Side-chain replacements in a minibinder against Acinetobacter arsenite methyltransferase

Target, arsenite methyltransferase from Acinetobacter (possibly a single domain): MHKIIDIPSPINLQDSLHAIQWANEASVKRPYRQEFFAYYVSQILADFKQDIRILELGSGPGFFAYELLNAKPHIHYTAIDFSSAMHTLAQQRIATIPHSQTNFIIADFKQPHWYQILQAQRFDYVVIHQALHELRHKAHTDNFHQIIAQHVLHPDGDYFITDHLATPDGQMNNHELYMNKTEHILSLKQAQFKNIQIHLEIDGLCAFQARL

Starting minibinder, 69 residues: MIEPLYVFLRKVNDDDIVIVIRLRVRDDDGNDDYYTIFIVIKRRADDPDSFEIHIFISSPAGGNLEITL

Predicted structure:
Amino acid sequence: MHKIIDIPSPINLQDSLHAIQWANEASVKRPYRQEFFAYYVSQILADFKQDIRILELGSGPGFFAYELLNAKPHIHYTAIDFSSAMHTLAQQRIATIPHSQTNFIIADFKQPHWYQILQAQRFDYVVIHQALHELRHKAHTDNFHQIIAQHVLHPDGDYFITDHLATPDGQMNNHELYMNKTEHILSLKQAQFKNIQIHLEIDGLCAFQARL
Amino acid sequence: MIEPLYVFLRKVNDDDIVIVIRLRVRDDDGNDDYYTIFIVIKRRADDPDSFEIHIFISSPAGGNLEITL
């Protein structure tokens, strides 16, 4: 049996100063954030069901939460992040949006059974934006997507997964951490997602939209 | 001054379209406000040759405006 060795994170985002630095640098170091968030929000706004429930995994300092709730303030938004410092920044960012229904959960989605804190609640939309690689090895991805499919996503829901594609050279050249398009699609198929589409890809950042 | 930062059009399904417009509004003092306009165009179920238009405006004041046509 081959051992899987996780890749250590270079940044401690539980430190409040590092979380603030990350948030202040985000628009320079992580471009296209606005285009991807507008894409997710546009898909959700076109959905006129009552009581829409949205889960964001790796929610960070609340940039997506702000765009979503500012556009549609009466949805149910749940955020999972391991960093209480990030959740504090996110709550500050959305504090002026009236009538928002939010739930900020400290949990580590690398742990087995992390989803149990959701108490069998299912979500109409699940979004993971530039955070899938925080599983720290691509070998964990199959089980993670199986958990989403079996325990977290509504059967009629949409799953949005966005990350940088693996490259032969450059910053995403660790092919045990980052995956190419084929690897992403195969991992989603093994979790029984049958409709997998790419509607937005900019400069190596690729959003997969998956349905069961 | 009003400057479009991006405009895109996406299909939701075979019959529905969203248009997203991000605007920067700069005043004479150089202060910027950002607006996002989402236009959802849905085909009417009772008349397939006509559409409903839903406009959502996300403004810097931290609220929304929704208009249905």
């Amino acid at each position: 049996m081959h051992k899987i060795i996780d890749i250590p994170s270079p940044i401690n985002l539980q430190d409040s100063l590092h979380a603030i630095q990350w948030a202040n640098e985000a628009s320079v170091k992580r471009p296209y954030r606005q285009e991807f968030f507008a894409y997710y929000v546009s898909q959700i706004l076109a959905d006129f069901k009552q009581d829409i429930r949205i889960l964001e995994l790796g929610s960070g300092p609340g940039f997506f939460a702000y765009e979503l709730l500012n556009a549609k303030p009466h949805i149910h938004y749940t955020a999972i992040d391991f960093s209480s410092a990030m959740h504090t920044l996110a709550q500050q960012r959305i504090a002026t949006i009236p009538h928002s229904q939010t739930n900020f959960i400290i949990a580590d989605f690398k742990q087995p059974h992390w989803y149990q804190i959701l108490q069998a609640q299912r979500f109409d939309y699940v979004v993971i934006h530039q955070a899938l690689h925080e599983l720290r090895h691509k070998a964990h991805t199959d089980n993670f997507h199986q958990i989403i499919a079996q325990h977290v996503l509504h059967p009629d829901g949409d799953y949005f997964i966005t990350d940088h594609l693996a490259t032969p050279d450059g910053q995403m050249n660790n092919h045990e951490l980052y995956m190419n398009k084929t690897e992403h699609i195969l991992s989603l198929k093994q979790a029984q997602f049958k409709n997998i589409q790419i509607h937005l890809e900019i400069d190596g950042l690729c959003a997969f939209q998956a349905r069961l | 001054m009003i400057e479009p930062l991006y405009v895109f059009l996406r299909k939701v399904n075979d019959d529905d379209i969203v248009i997203v417009i991000r605007l920067r509004v700069r005043d004479d003092d150089g202060n910027d406000d950002y607006y996002t306009i989402f236009i959802v165009i849905k085909r009417r179920a009772d008349d397939p040759d006509s559409f409903e238009i839903h406009i959502f405006i996300s403004s810097p004041a931290g609220g929304n405006l929704e208009i249905t046509l």

The site on the target was mostly helical. One stretch ran from Q34 to A46, another included Y66, E67, N70 and A71, and nearby loops and strands supplied F48, P73, H199, L200 and R211. The starting binder laid its β-strands across the helices, making a mixture of nonpolar and polar contacts.

All structures and changes in binding described here were predicted by computation, and none was observed in an experiment. Each candidate carried one replacement in the binder and was compared with the working design, meaning the best design up to that point.

1. S58F was computed to be strongly unfavorable. In the binder's fourth strand, S58 had formed a hydrogen bond to target N70 and rested against target A71. With phenylalanine there, the binder could not be placed reliably. The ring cannot make that bond and was probably too large for the space, so serine stayed.

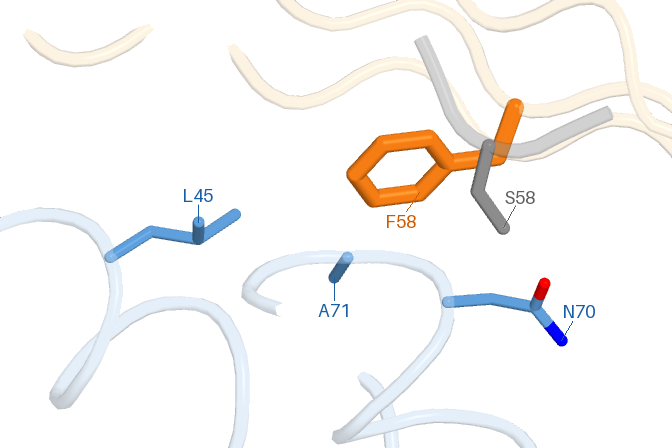
Binder replacement S58F, with the old side chain in gray, the new one in orange, and target L45, N70 and A71 in blue. Dashes in these pictures mark polar contacts in a single prediction; some don't hold up in repeat predictions, and the text doesn't count them.

2. The calculation heavily disfavored R22Q. R22, in the binder's second strand, had made a salt bridge with target E67, whereas the glutamine candidate had no dependable binding geometry. Glutamine is polar but neutral, so the loss of charge or reach may have been responsible. Arginine was retained.

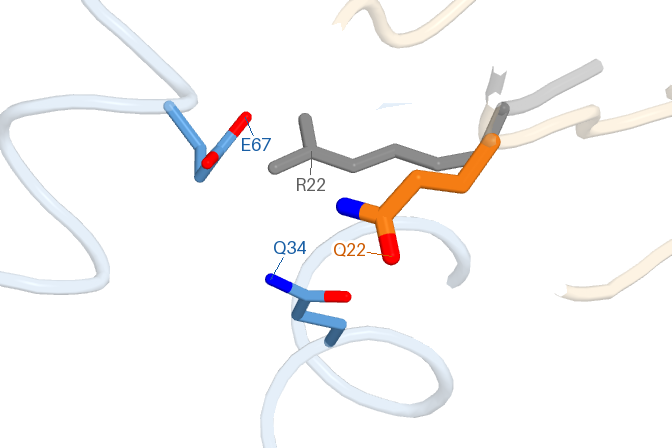
Binder replacement R22Q with target Q34 and E67.

3. V40L was computed to be unfavorable and was set aside. The valine, in the binder's third strand, had sat against target L45 and A46, and the new complex was too uncertain to interpret. Leucine is also nonpolar, but it is longer and lacks the β-branching that suits a strand, and either difference could have spoiled the fit.

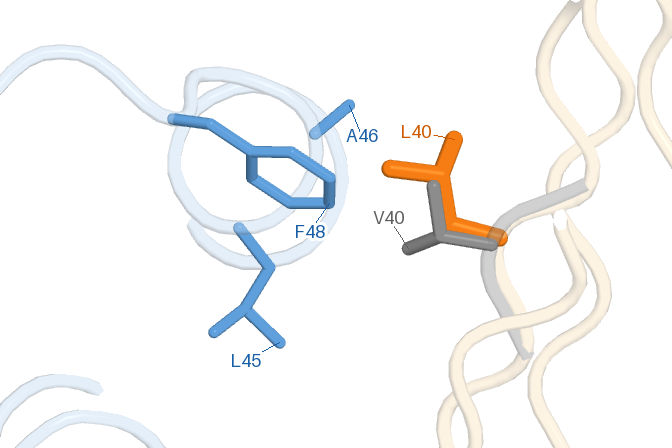
Binder replacement V40L, overlaid on the earlier design's pose, with target L45, A46 and F48.

4. N64F was disfavored by the calculation. From the binder's fifth strand, N64 had only grazed target N70, A71 and P73. A larger nonpolar group can sometimes turn such proximity into useful packing, but this candidate yielded no trustworthy arrangement. The faint original contacts did not explain the loss, and asparagine stayed.

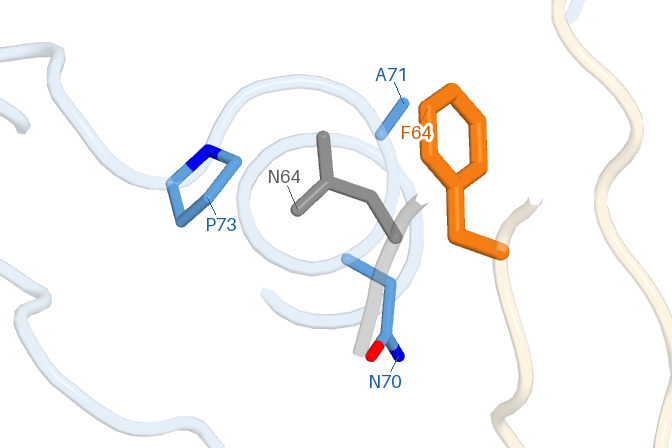
Binder replacement N64F beside target N70, A71 and P73.

5. F56Y came out as unfavorable in the calculation. The binder's F56, in the fourth strand, had leaned on target L45, and adding a hydroxyl left the binding mode unresolved. One possible reason is the cost of burying a polar group without a hydrogen-bond partner. The working design kept phenylalanine.

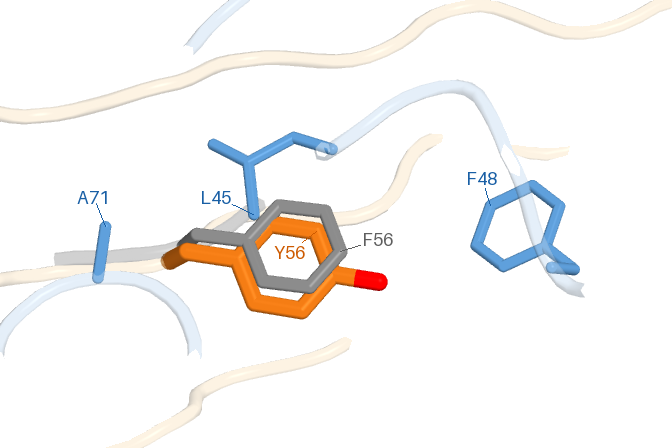
Binder replacement F56Y near target L45, F48 and A71.

6. The calculation disfavored K11Y, and it was dropped. K11, in the binder's first strand, had made only marginal contact with target Q43, and the tyrosine candidate could not be positioned with confidence. These contacts offered no clear cause.

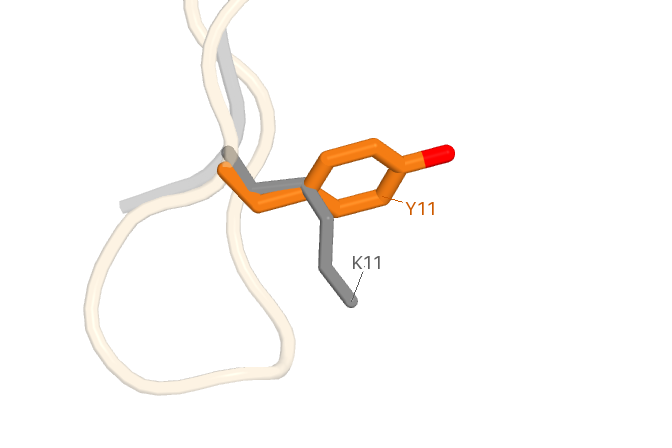
Binder replacement K11Y, with no target residue near enough to be drawn.

7. Y6R was computed to be highly unfavorable. In the binder's first strand, Y6 had lain against target Q34, E35 and A38 while hydrogen-bonding to the backbone of Q34. Arginine could in principle pair with target E35, but no reliable complex emerged. The ring's packing and its hydrogen bond were probably hard to replace, and tyrosine remained.

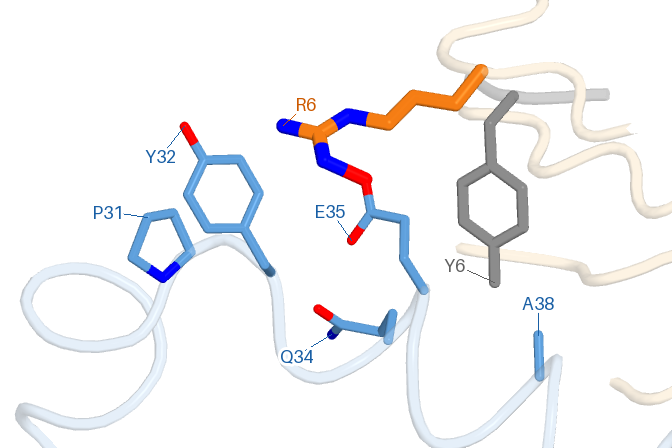
Binder replacement Y6R with target P31, Y32, Q34, E35 and A38.

8. R10Y was favored by the calculation. R10, also in the binder's first strand, had merely brushed target Y39, Q43, H199 and L200, while the new tyrosine settled against target Y39. Binder F8 lost its contacts with target A38 and Y39 in the process. A fairly rigid ring plausibly suited this aromatic neighbor better than a flexible, charged chain. This candidate became the working design.

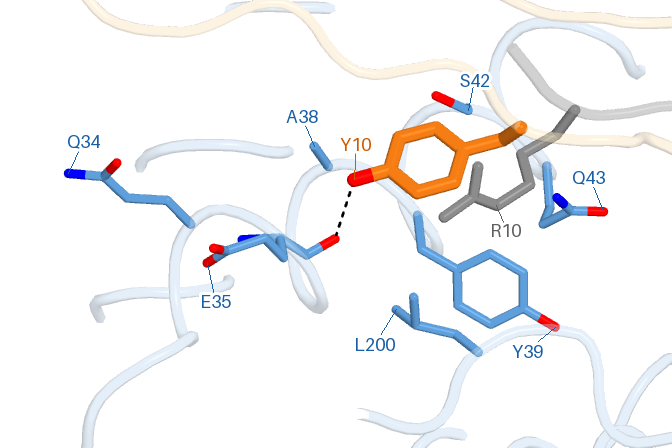
Binder replacement R10Y amid target residues including A38, Y39, Q43 and L200.

9. V12E was strongly disfavored in the calculation. The binder's V12, in the first strand, had made nonpolar contact with target A46, and with glutamate the binder's placement became uncertain. A carboxylate facing an alanine methyl group would likely give up water for little in return. Valine was kept.

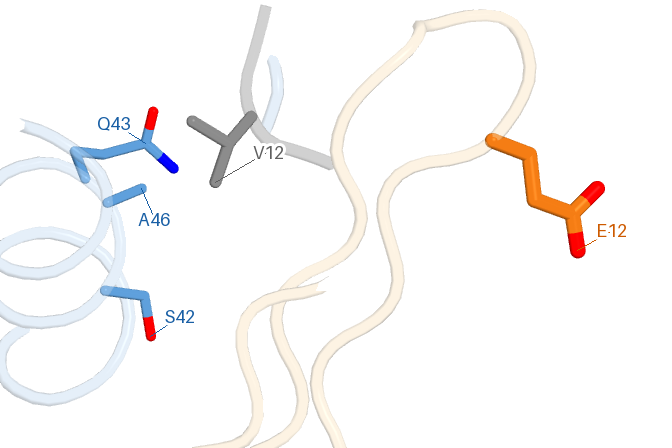
Binder replacement V12E, overlaid on the earlier design's pose, with target S42, Q43 and A46.

10. F38Y was computed to be about neutral. In the binder's third strand, tyrosine preserved the phenylalanine's contacts with target V41 and L45 and also reached target A71, while binder Y10 gained contact with target S42. The added contacts brought no clear predicted benefit, so F38 stayed.

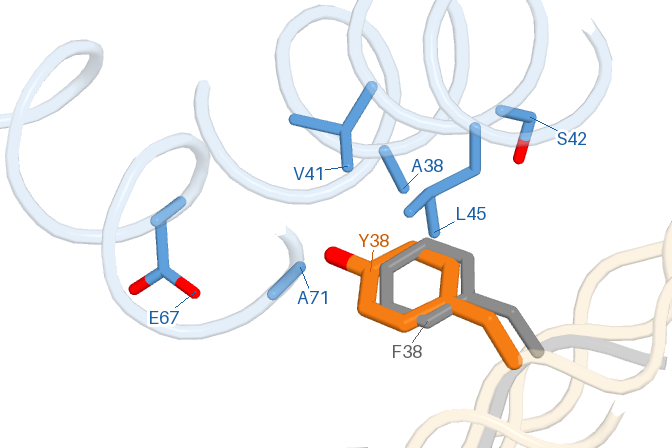
Binder replacement F38Y with target A38, V41, S42, L45, E67 and A71.

11. The calculation found F38S very unfavorable, and it was not adopted. The binder lost the ring that had covered target V41 and L45, and no credible bound arrangement remained. Since tyrosine had been tolerated here, the likely problem was the missing nonpolar bulk more than the presence of a hydroxyl.

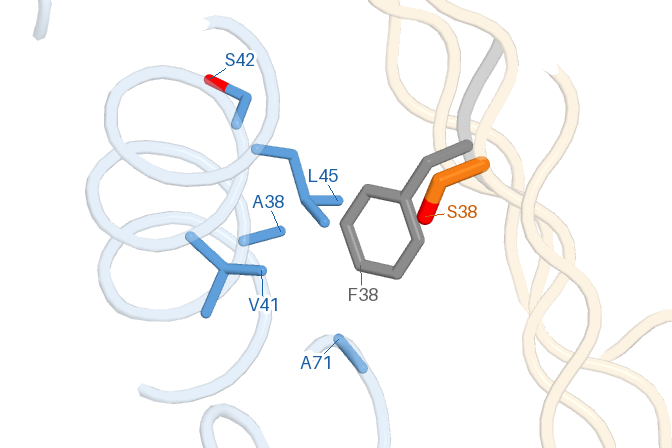
Binder replacement F38S facing target A38, V41, S42, L45 and A71.

12. Y10F was computed to be favorable. Where binder Y10 had engaged target Y39, phenylalanine held that contact and added target H199 and L200. Removing the hydroxyl may have let the ring sit more closely in this patch. The order of preference, phenylalanine over tyrosine over arginine, was consistent with a need for a nonpolar ring. F10 entered the working design.

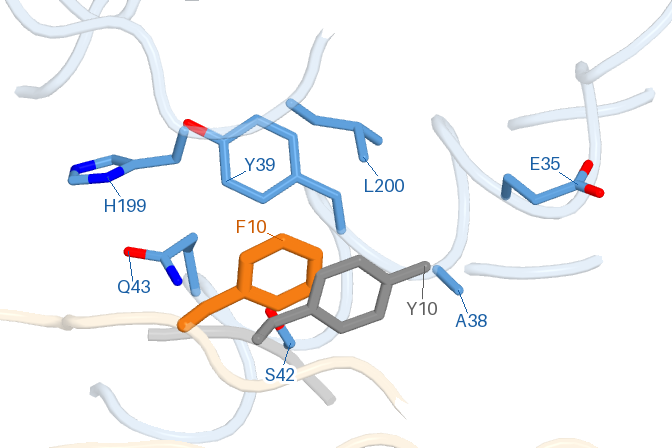
Binder replacement Y10F among target residues including Y39, H199 and L200.

13. F38Y, now in the design carrying F10, was neither favored nor disfavored to any clear degree. Both rings contacted target A38, V41, S42 and L45, and elsewhere binder P60 gained a backbone hydrogen bond to target Y66. The shared ring again seemed to be what mattered, and the working design was unchanged.

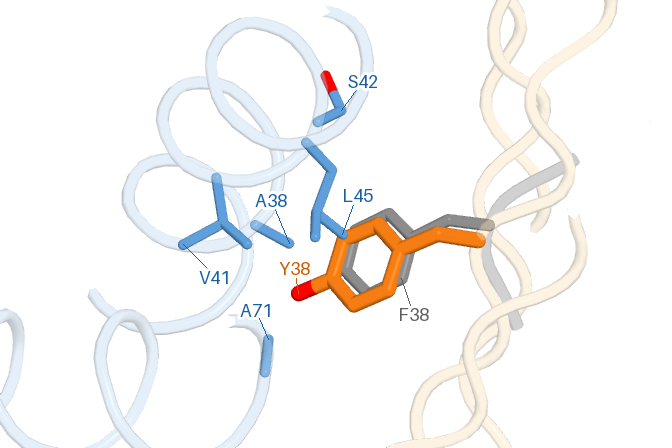
Binder replacement F38Y alongside target A38, V41, S42, L45 and A71.

14. H54K made essentially no difference in the calculation. In the binder's fourth strand, histidine and lysine each lay against target F48, presumably because the lysine's methylene groups could stand in for the ring. Binder V40 gained contacts with target L45 and F48, and binder E52 with target F48, without a clear net effect. Histidine was retained.

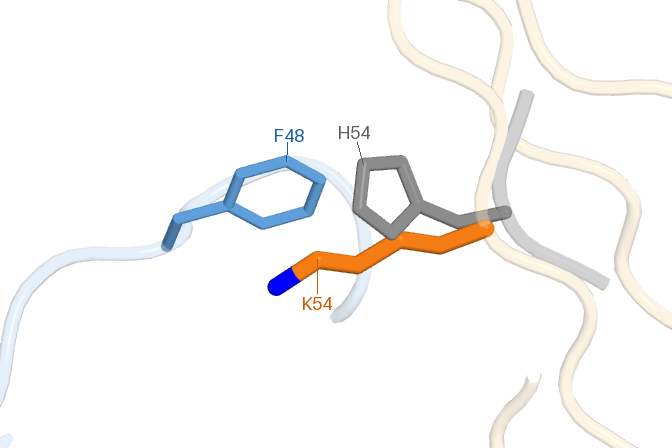
Binder replacement H54K next to target F48.

15. Y6R, this time in the design carrying F10, was computed to be unfavorable. Arginine touched target E35 and formed a salt bridge with it, but gave up the tyrosine's hydrogen bond and packing with target Q34. Farther along the strand, binder F8 lost target L200, binder F10 lost target H199, and binder V12 lost a backbone hydrogen bond to target R211. The new charge pair apparently could not make up for a less well seated strand, so Y6 stayed.

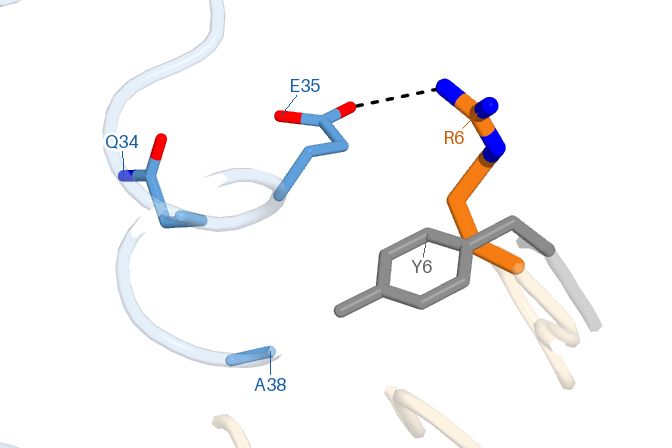
Binder replacement Y6R near target Q34, E35 and A38.

16. The calculation favored P60D. P60, in a binder loop, had made no consistent contact with the target, whereas D60 formed a backbone hydrogen bond to target Y66. The backbones of binder G62 and G63 also bonded to target Y66 and N70, respectively, and binder N64 bonded to the backbone of target N70. Replacing the constrained proline may have freed this segment to align with the helix. Because the aspartate lay near the similarly charged target E67, the gain more likely came from the backbone than from charge. D60 was carried forward.

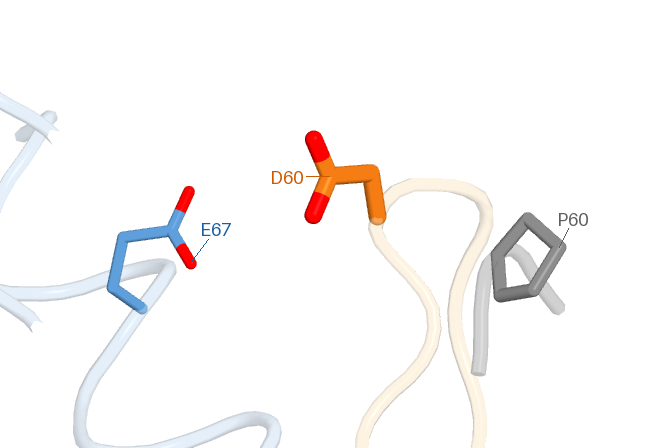
Binder replacement P60D with target E67.

17. F8Y was computed to be roughly neutral. At this position in the binder's first strand, either ring rested against target E35 and L200, and the hydroxyl added no evident interaction. Phenylalanine was kept.

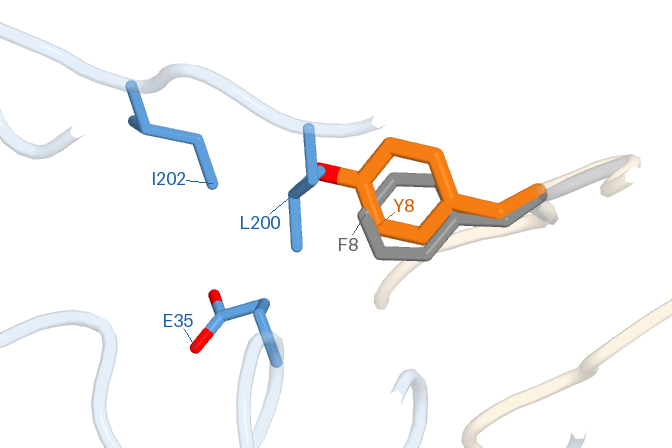
Binder replacement F8Y beside target E35, L200 and I202.

The best design overall was candidate 16, which differed from the start by R10F, reached through tyrosine, and P60D. The calculation strongly favored it over the starting design, and its interface was predicted with confidence.

Final sequence: MIEPLYVFLFKVNDDDIVIVIRLRVRDDDGNDDYYTIFIVIKRRADDPDSFEIHIFISSDAGGNLEITL

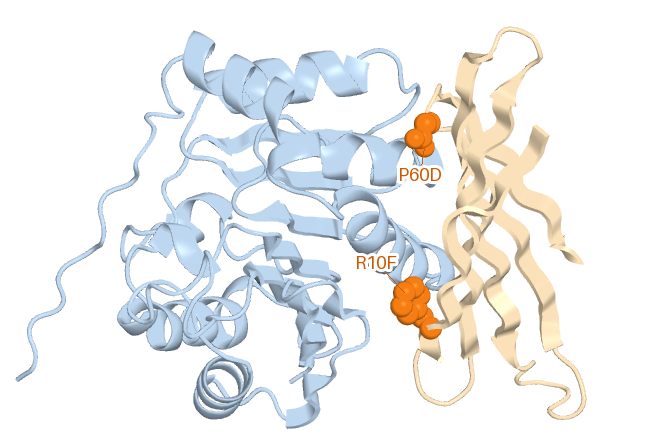
The whole final complex, with the target in pale blue, the binder in pale orange, and the side chains that differ from the start as orange spheres.

For this target, the predictions favored a closely fitted nonpolar face on the binder's strands. Binder position 38 needed a ring, either phenylalanine or tyrosine, over target V41 and L45. Phenylalanine was preferred at binder position 10, against target Y39 and H199, and at position 56, against target L45. Valines at binder positions 12 and 40 suited target A46. There was more latitude at binder position 8, which accepted phenylalanine or tyrosine, and position 54, which accepted histidine or lysine.

Around that face, the predictions favored binder Y6 at target Q34 and E35, and the small, hydrogen-bonding binder S58 at target N70. Arginine was preferred to glutamine at binder position 22, although its role remained uncertain: it paired with target E67 at the start but lay against target Q34 in the final model. Aspartate was preferred to proline at binder position 60, with the neighboring backbone bonding to target Y66 and N70.

The predictions argued most strongly against a charge at binder position 12, a bulky ring at 58, loss of the rings at 6 and 38, and loss of the arginine at 22. They also disfavored leucine at binder position 40, a hydroxyl on the ring at 56, and the aromatic residues tried at the lightly engaged positions 11 and 64.